Side-chain changes in a nanobody against a Shuttleworthia protein

The nanobody covered a helix and a neighbouring strand and loop, where nonpolar side chains lay among glutamines and charged residues. This surface belonged to a dinitrogenase iron-molybdenum cofactor biosynthesis domain-containing protein from Shuttleworthia. All structures and binding effects here were model predictions, so experiments might show something different.

Target sequence: MPDRRIPMGLNYVAVTYDAGKPIPRFEKASYFNIYYVKAGKYSHGQMLSTLDIPADQLVDQLTAMRIKRVIARDFAPKSMALLRKAGIEFYGFSGGTDAAIAAYTRGELSPL

Starting nanobody: QVQLVESGGGLVQAGGSLRLSCVVSGSYSNVIAMGWYRQAPGKQRELVAAILSNGNTYYVDSVKGRFTISKDNAKKTVYLQMNSLKPEDTADYFCNLILREDGVRDVWGQGTQVTVSS

The two are predicted to dock like this:
């Protein structure tokens, strides 16, 4: 297997976020939390509003930010097709934001 | 068929300002975003700012509040207003256009150098 650490320039991961709740479905999130991940560690960067943004525009936003990894509770089939076409890996997770990024960083999640 | 030409770089003292311009020419459609990237010696090219077709903007944390990306559709020009410049902003700055084709296609300019003296 190639080195699973995220290469320089591709170290950012978006995680869906609703305050006080488990991470939401990709299409229903109020925010993306953006994390930098390197060498088995992560740190939180920016939080971006995603409320009421259609799935194709969410995928365009990830593309423009050069974010190649996204974690959400789950994804609608249309969103999965858009993400695949954009070359963005996506992961499902049930739980909180910190748990999601920690599991990802430890290599515990497999892309869908 | 599409070209990006940057201008406005130069030498400036710390605390100063510069405005970079990127003129887009040629035929293109289905724009996802336009952006500015920079590359310092010995470092990888990194995103600085992006403006999406829906008008949303994004900035890397190190420039947020100091840099502003904007677009003039009539002139087919994207700008980067850089204020409160720091020596750490010294880099070659590249304009980028992201197109939705069969996938994602990037178009790059040739770059314009920004040097910030202490």
């Amino acid at each position: 297997m190639p080195d699973r650490r995220i290469p320089m320039g591709l170290n950012y991961v978006a995680v869906t976020y609703d305050a006080g709740k488990p991470i939401p479905r990709f299409e229903k999130a109020s925010y993306f939390n953006i994390y930098y991940v390197k060498a088995g560690k992560y740190s939180h960067g920016q939080m971006l509003s995603t409320l009421d943004i259609p799935a194709d525009q969410l995928v365009d936003q990830l593309t423009a930010m050069r974010i190649k990894r996204v974690i959400a509770r789950d994804f609608a089939p249309k969103s999965m097709a858009l993400l695949r076409k954009a070359g963005i890996e996506f992961y499902g997770f049930s739980g909180g934001t910190d748990a999601a990024i920690a599991a990802y960083t430890r290599g515990e999640l497999s892309p869908l | 068929q599409v070209q990006l030409v940057e201008s406005g770089g130069g030498l400036v003292q710390a605390g100063g300002s510069l405005r970079l311009s990127c003129v887009v020419s040629g035929s293109y459609s289905n724009v996802i975003a336009m952006g500015w990237y920079r590359q310092a010696p010995g470092k990888q090219r990194e995103l600085v700012a992006a403006i999406l077709s829906n008008g949303n903007t994004y900035y890397v944390d190190s420039v947020k509040g100091r840099f502003t990306i904007s677009k003039d559709n009539a002139k087919k020009t994207v700008y980067l207003q850089m204020n409160s410049l720091k020596p750490e902003d010294t880099a070659d700055y590249f304009c980028n256009l992201i197109l939705r084709e069969d996938g994602v296609r990037d178009v790059w300019g040739q770059g314009t150098q920004v040097t910030v003296s202490s």

Numbering is sequential along each chain, and residues are the nanobody's unless labelled as the target's. Each mutant was compared with the parent, the best design so far, and its mutations were kept only where stated.

1. With I32V, L52I and N54S, binding was predicted to strengthen. V32 still packed against target D60 and T63, while I52 lost target A64, which A33 picked up. S54 added a backbone hydrogen bond to target Q57 and contact with target P54, and N56 reached target I53 and Q61. The smaller serine may have let the CDR2 loop settle closer. This mutant became the parent.

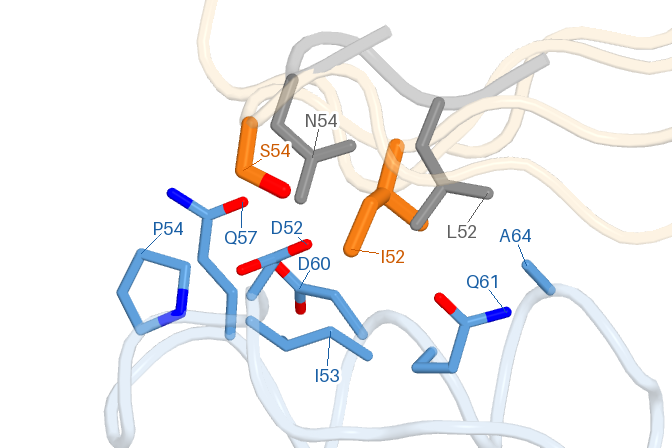
L52I and N54S near target Q57, D60 and Q61, with old side chains gray, new ones orange and target residues blue. Here and below, any dashes link polar atoms that lie close in one sampled model; the text counts only contacts that most of the models share.

2. For V32L, Y59K and R100Y, predicted affinity fell far below the parent's. The R100 salt bridge to target D60 and the Y59 backbone hydrogen bond to target Q46 disappeared. The nanobody docked differently, with L32 and Y100 against target H44.

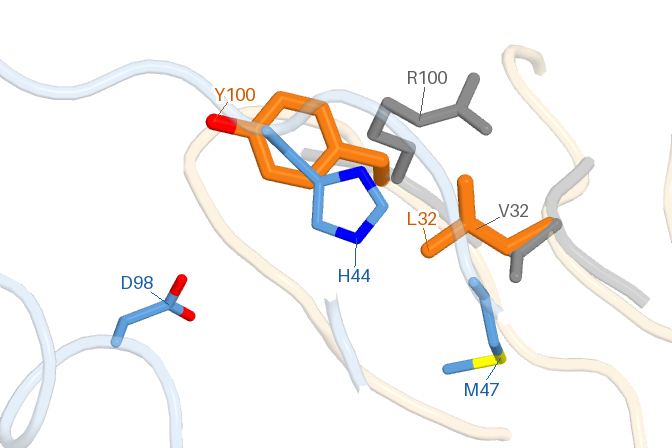
V32L and R100Y near target H44 and M47, with the parent overlaid on the new pose.

3. The binding outlook for V32I with S54N was computed to be negative. I32 kept valine's partners, but N54 lost target P54 and the backbone bond to target Q57, and N56 let go of target I53 and Q61. These losses suggested that CDR2 fitted better with serine.

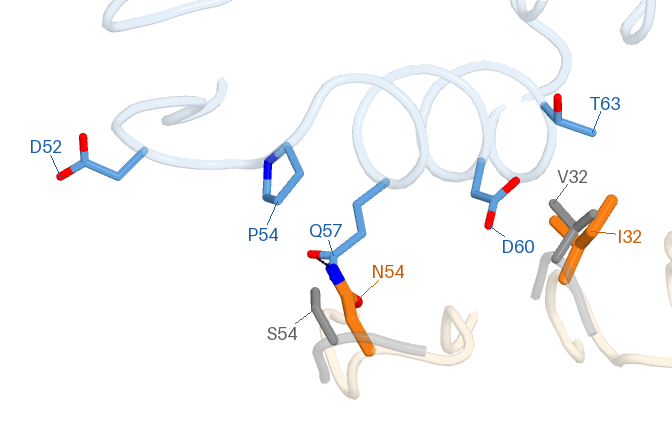
S54N and V32I near target P54, Q57, D60 and T63.

4. When I52V and N56S were applied, binding was expected to weaken. V52 still met target D60 and Q61, but S56, perhaps too short, lost asparagine's hold on target I53 and Q61. Nearby S54 also lost its backbone bond.

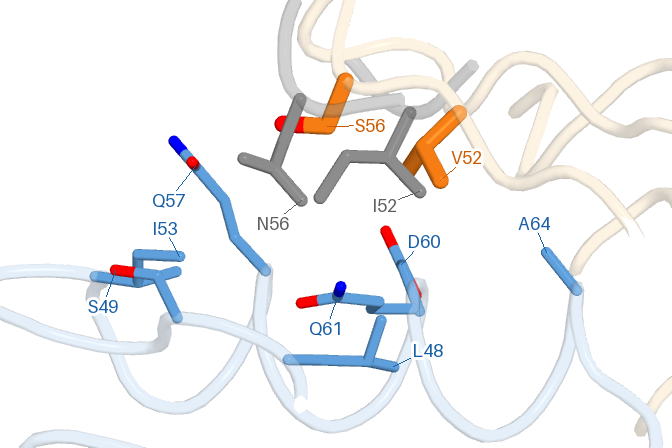
I52V and N56S near target I53, D60 and Q61.

5. For N56Y with D106Y, modelled affinity dropped steeply. The mutations replaced side chains that had hydrogen-bonded to target Q61 and formed a salt bridge with target R66. The mutant could not be placed reliably, leaving its contacts unknown.

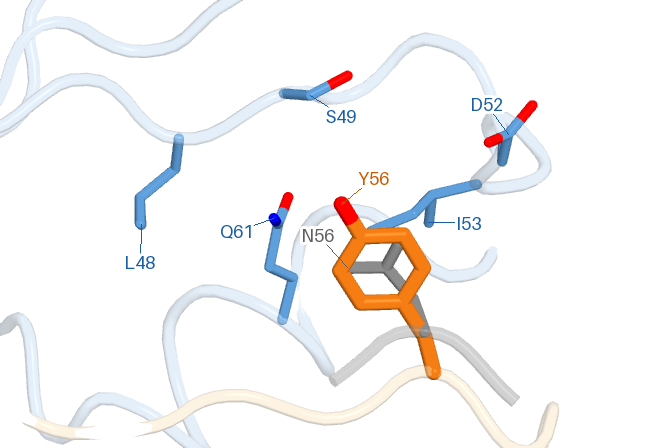
N56Y near target I53 and Q61.

6. I52N with S54Y had a strongly negative predicted outlook. N52 exchanged packing against target D60 and Q61 for a hydrogen bond to the latter, while Y54 lay against target Q57 without serine's hydrogen bonding. Burying an amide means stripping away its water, a cost the new bond may not have repaid.

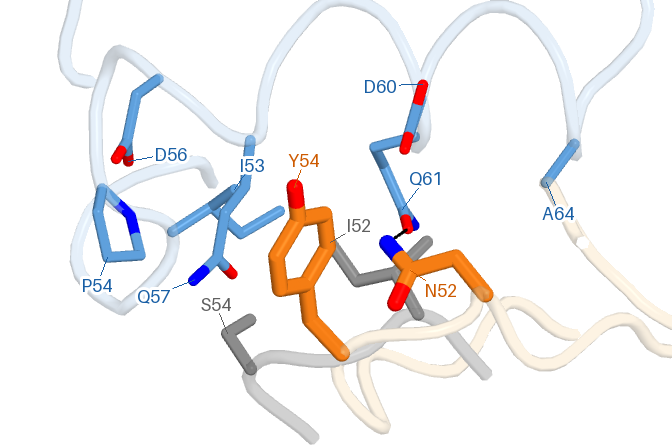
I52N and S54Y near target Q57, D60 and Q61.

7. With S53N and N56W, binding was expected to strengthen. Position 53 only grazed target Q57 before and after. W56 gave up asparagine's hydrogen bond but spread across target I53, Q61 and M65, and I52 also reached target I53. The broad indole ring probably suited this largely nonpolar patch, though neither mutation was tested alone. Both entered the new parent.

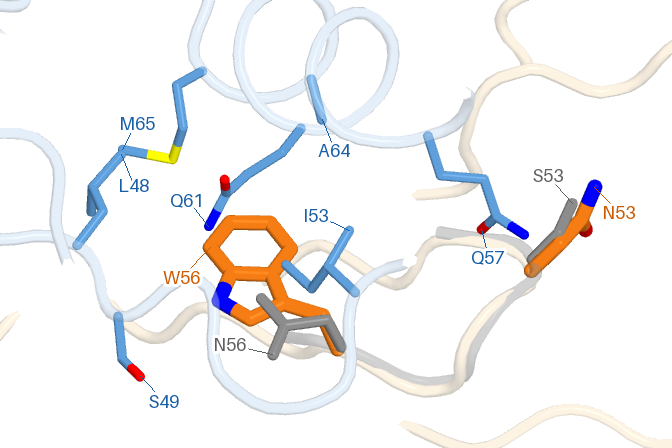
N56W and S53N near target I53, Q57, Q61 and M65.

8. For S54N with I98T, computed affinity fell sharply. N54 kept the backbone bond to target Q57 and even added contacts. However, T98 traded packing against target T63 and R66 for a hydrogen bond to that arginine, and I52 lost target I53 and D60. Lost packing may have outweighed the polar gains.

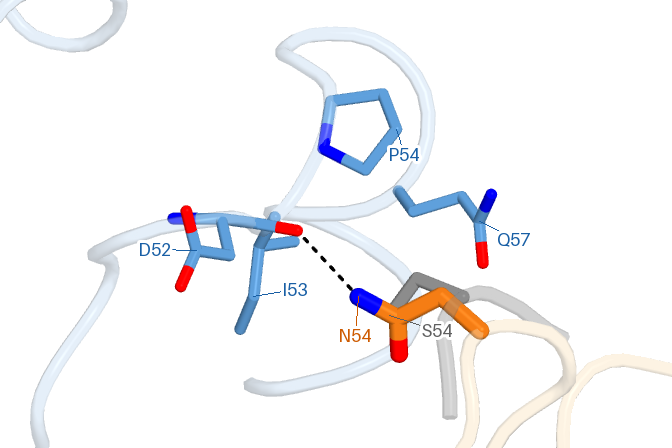
S54N near target D52, P54 and Q57.

9. The modelled outlook for S54K, Y58L and D102Y was strongly negative. K54 gained a salt bridge to target D56 but lost the backbone bond to target Q57. L58 touched target Q61, which W56 lost, and position 102 lost its faint contact with target K85. The new charge pair apparently could not compensate.

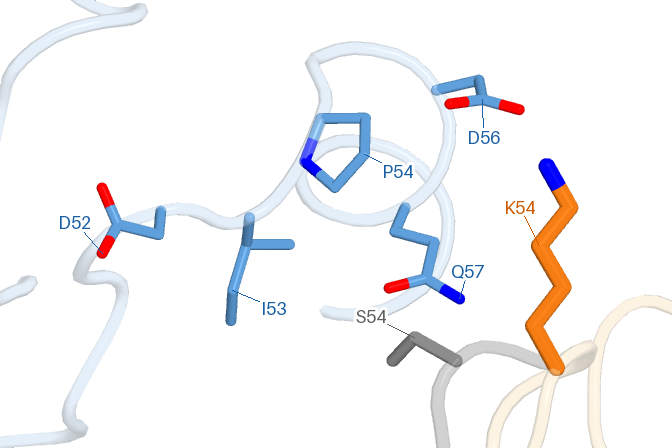
S54K near target D56 and Q57.

10. When S54K, E101G and D106Y were applied, binding was predicted to weaken greatly. K54 merely rested against target Q57, and position 101 stayed marginal. Y106 hydrogen-bonded to target K68 but could not replace aspartate's salt bridge to target R66. N96 and I98 also lost that arginine, suggesting that its partners worked together.

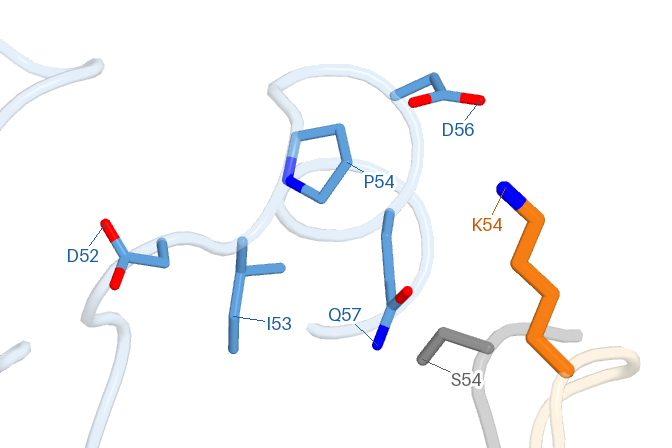
S54K near target P54, D56 and Q57.

11. For S54P, D102K and G103N, expected affinity fell a long way. Positions 102 and 103 still only brushed target K85. The likelier cause was proline, which restricts the backbone and lacks an amide hydrogen, and which lost serine's bond to target Q57.

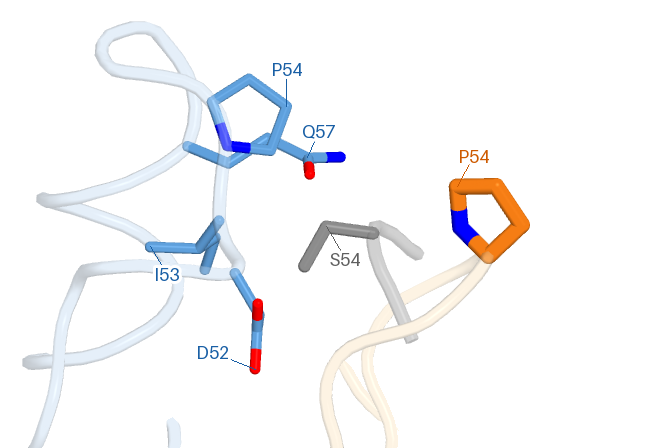
S54P near target P54 and Q57.

12. W56Y with V104A had a computed outlook far poorer than the parent's. Y56 kept target I53 but lost target Q61 and M65, while A104 lost target A86 and scarcely reached target T63. Both smaller side chains probably left useful surface uncovered.

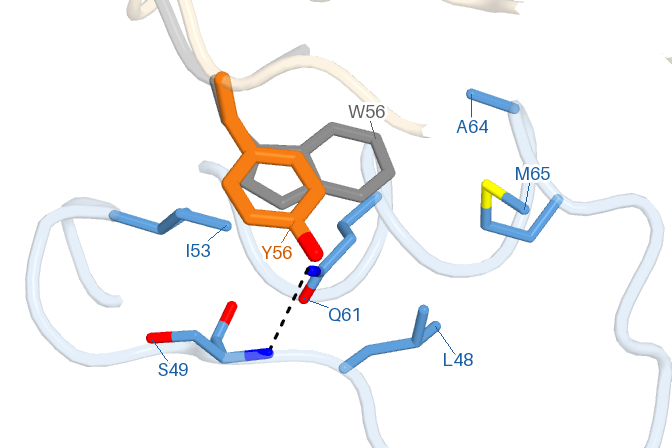
W56Y near target I53, Q61 and M65.

13. With A33G and D106S, modelled binding weakened greatly. Glycine lacked the methyl group that had met target A64, and serine lacked the charge that had paired with target R66. The nanobody shifted, and Y37 lost its hydrogen bond to the same arginine.

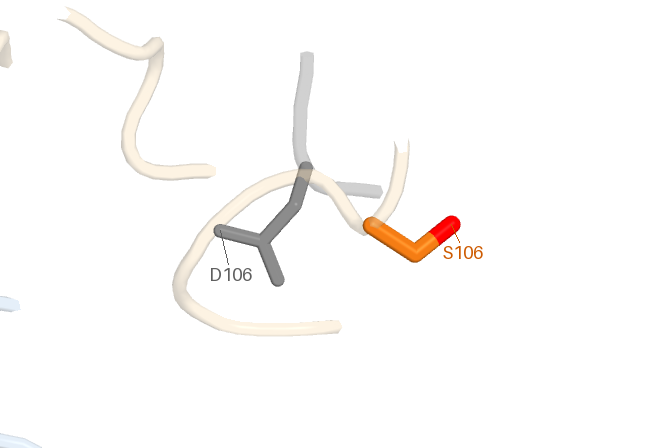
D106S with the parent overlaid on the new pose and no target residue near enough to draw.

14. For V32N, A33E and S54K, predicted affinity dropped steeply. No dependable complex emerged, so any explanation was tentative. V32 and A33 had fitted against target D60, T63 and A64, where a long, negative glutamate might have been crowded or repelled.

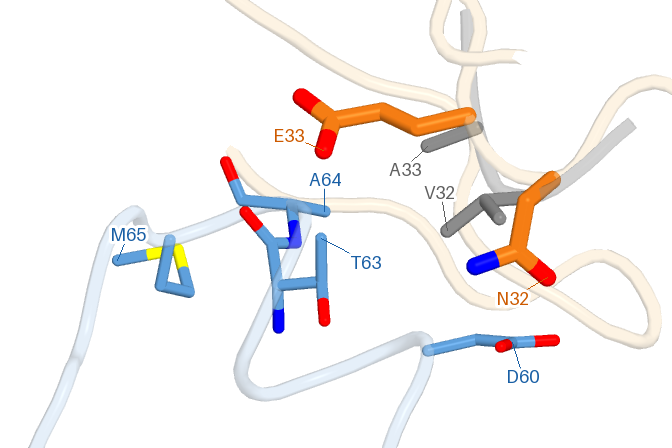
V32N and A33E overlaid on the parent's pose, near target D60, T63 and A64.

15. The predicted outlook for I52N with N53T was strongly negative. N52 lost isoleucine's packing against target I53, D60 and Q61, and T53 made no lasting contact. The nanobody shifted and S54 lost its backbone bond. As in mutant 6, position 52 seemed to need a nonpolar side chain.

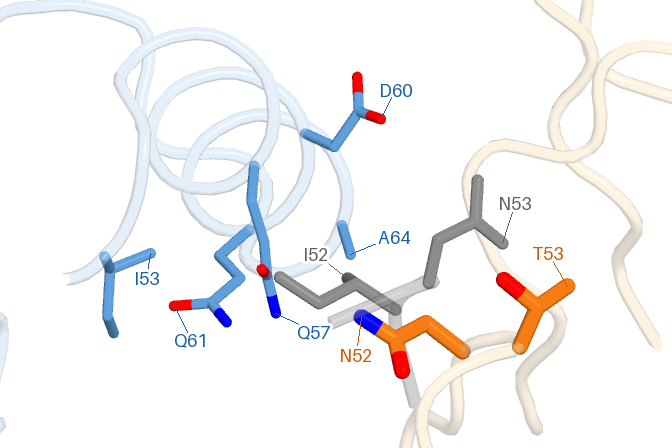
I52N and N53T near target I53, Q57, D60 and Q61.

16. When N53Y, R100L and V104P were applied, binding was expected to weaken greatly. Leucine could not retain the salt bridge to target D60, and proline may have distorted the CDR3 loop where valine had met target T63 and A86. The docking was too uncertain to show new contacts.

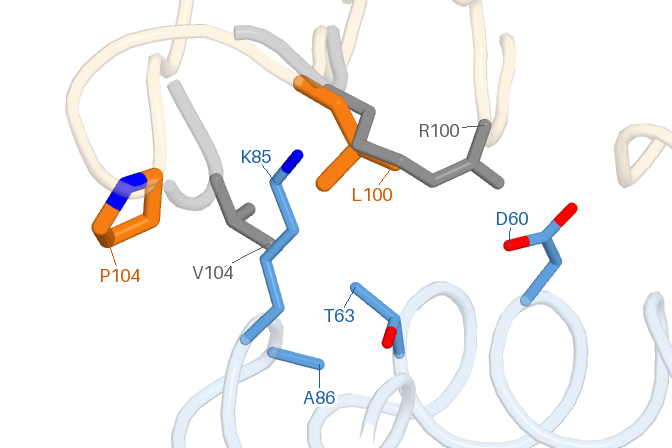
V104P and R100L overlaid on the parent's pose, near target D60, T63 and A86.

17. For V32I, I52L and S54N, which restored the starting residues, computed affinity fell. I32 lost target T63, L52 lost target I53, and N54 hydrogen-bonded to target Q57 without the backbone bond. Leucine and isoleucine are equal in size, so branching may have mattered at position 52.

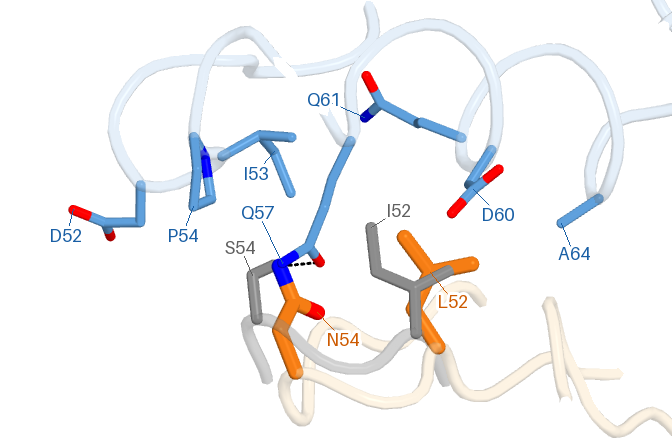
I52L and S54N near target I53, Q57, D60 and Q61.

18. N53Q, Y58R and R100G had a strongly negative modelled outlook. Glycine removed the charged partner of target D60, and arginine put a charge where tyrosine had lain against target M65. Either could have hurt, but there was no trustworthy pose to inspect.

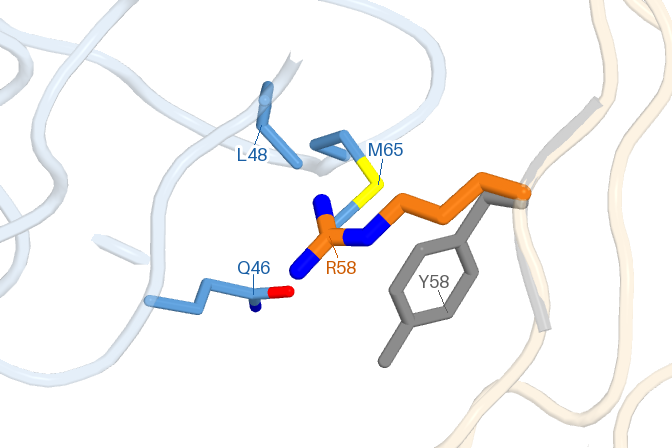
Y58R overlaid on the parent's pose, near target Q46, L48 and M65.

19. With S54A and Y58N, binding was predicted to weaken greatly. A54 touched target Q57 without the backbone bond, and I52 lost target I53. Yet N58 kept target M65 and added a hydrogen bond to target Q61, so the contacts only partly explained so large a fall.

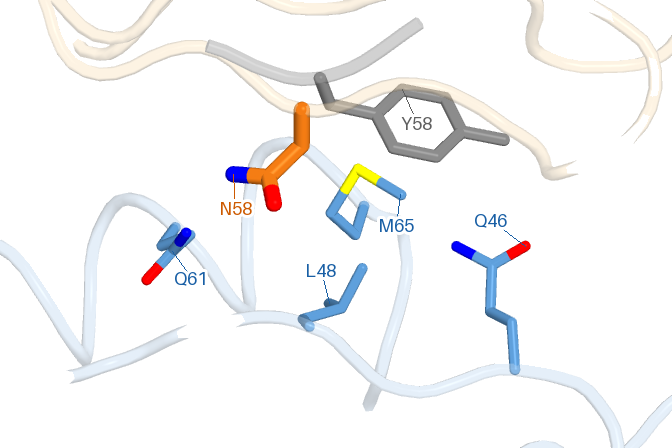
Y58N near target Q61 and M65.

The best design was mutant 7, carrying I32V, L52I, S53N, N54S and N56W. It was predicted to bind far better than the starting nanobody, with a confidently modelled interface.

Final nanobody: QVQLVESGGGLVQAGGSLRLSCVVSGSYSNVVAMGWYRQAPGKQRELVAAIINSGWTYYVDSVKGRFTISKDNAKKTVYLQMNSLKPEDTADYFCNLILREDGVRDVWGQGTQVTVSS

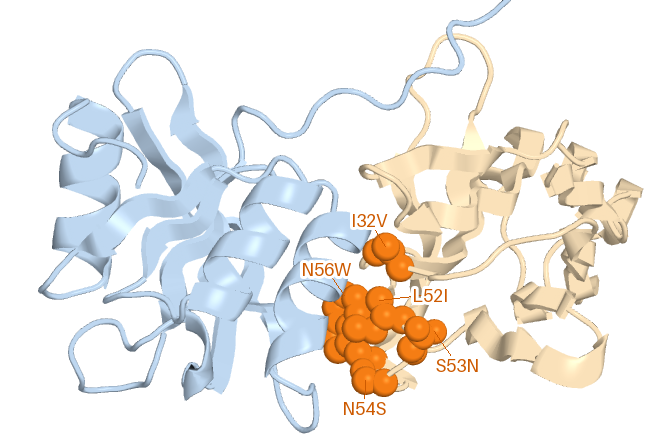
The final complex, with the target pale blue, the nanobody pale orange and side chains that differ from the start as orange spheres.

Because mutations always came in groups, the preferences of single positions remained inferences. The predictions favored compact nonpolar side chains along the target helix: V32, A33, I52, I98 and V104. In CDR2 they also favored a small serine at 54, backbone-bonded to target Q57, a broad tryptophan at 56 across target I53, Q61 and M65, and Y58 beside that methionine. Charge pairs completed the interface, with R100 meeting target D60, and D106 meeting target R66 alongside hydrogen bonds from Y37 and N96. The predictions disfavored removing either charge pair, shrinking the packing residues or making them polar, and putting bulky side chains or proline at 54, even when a new hydrogen bond or salt bridge came in exchange.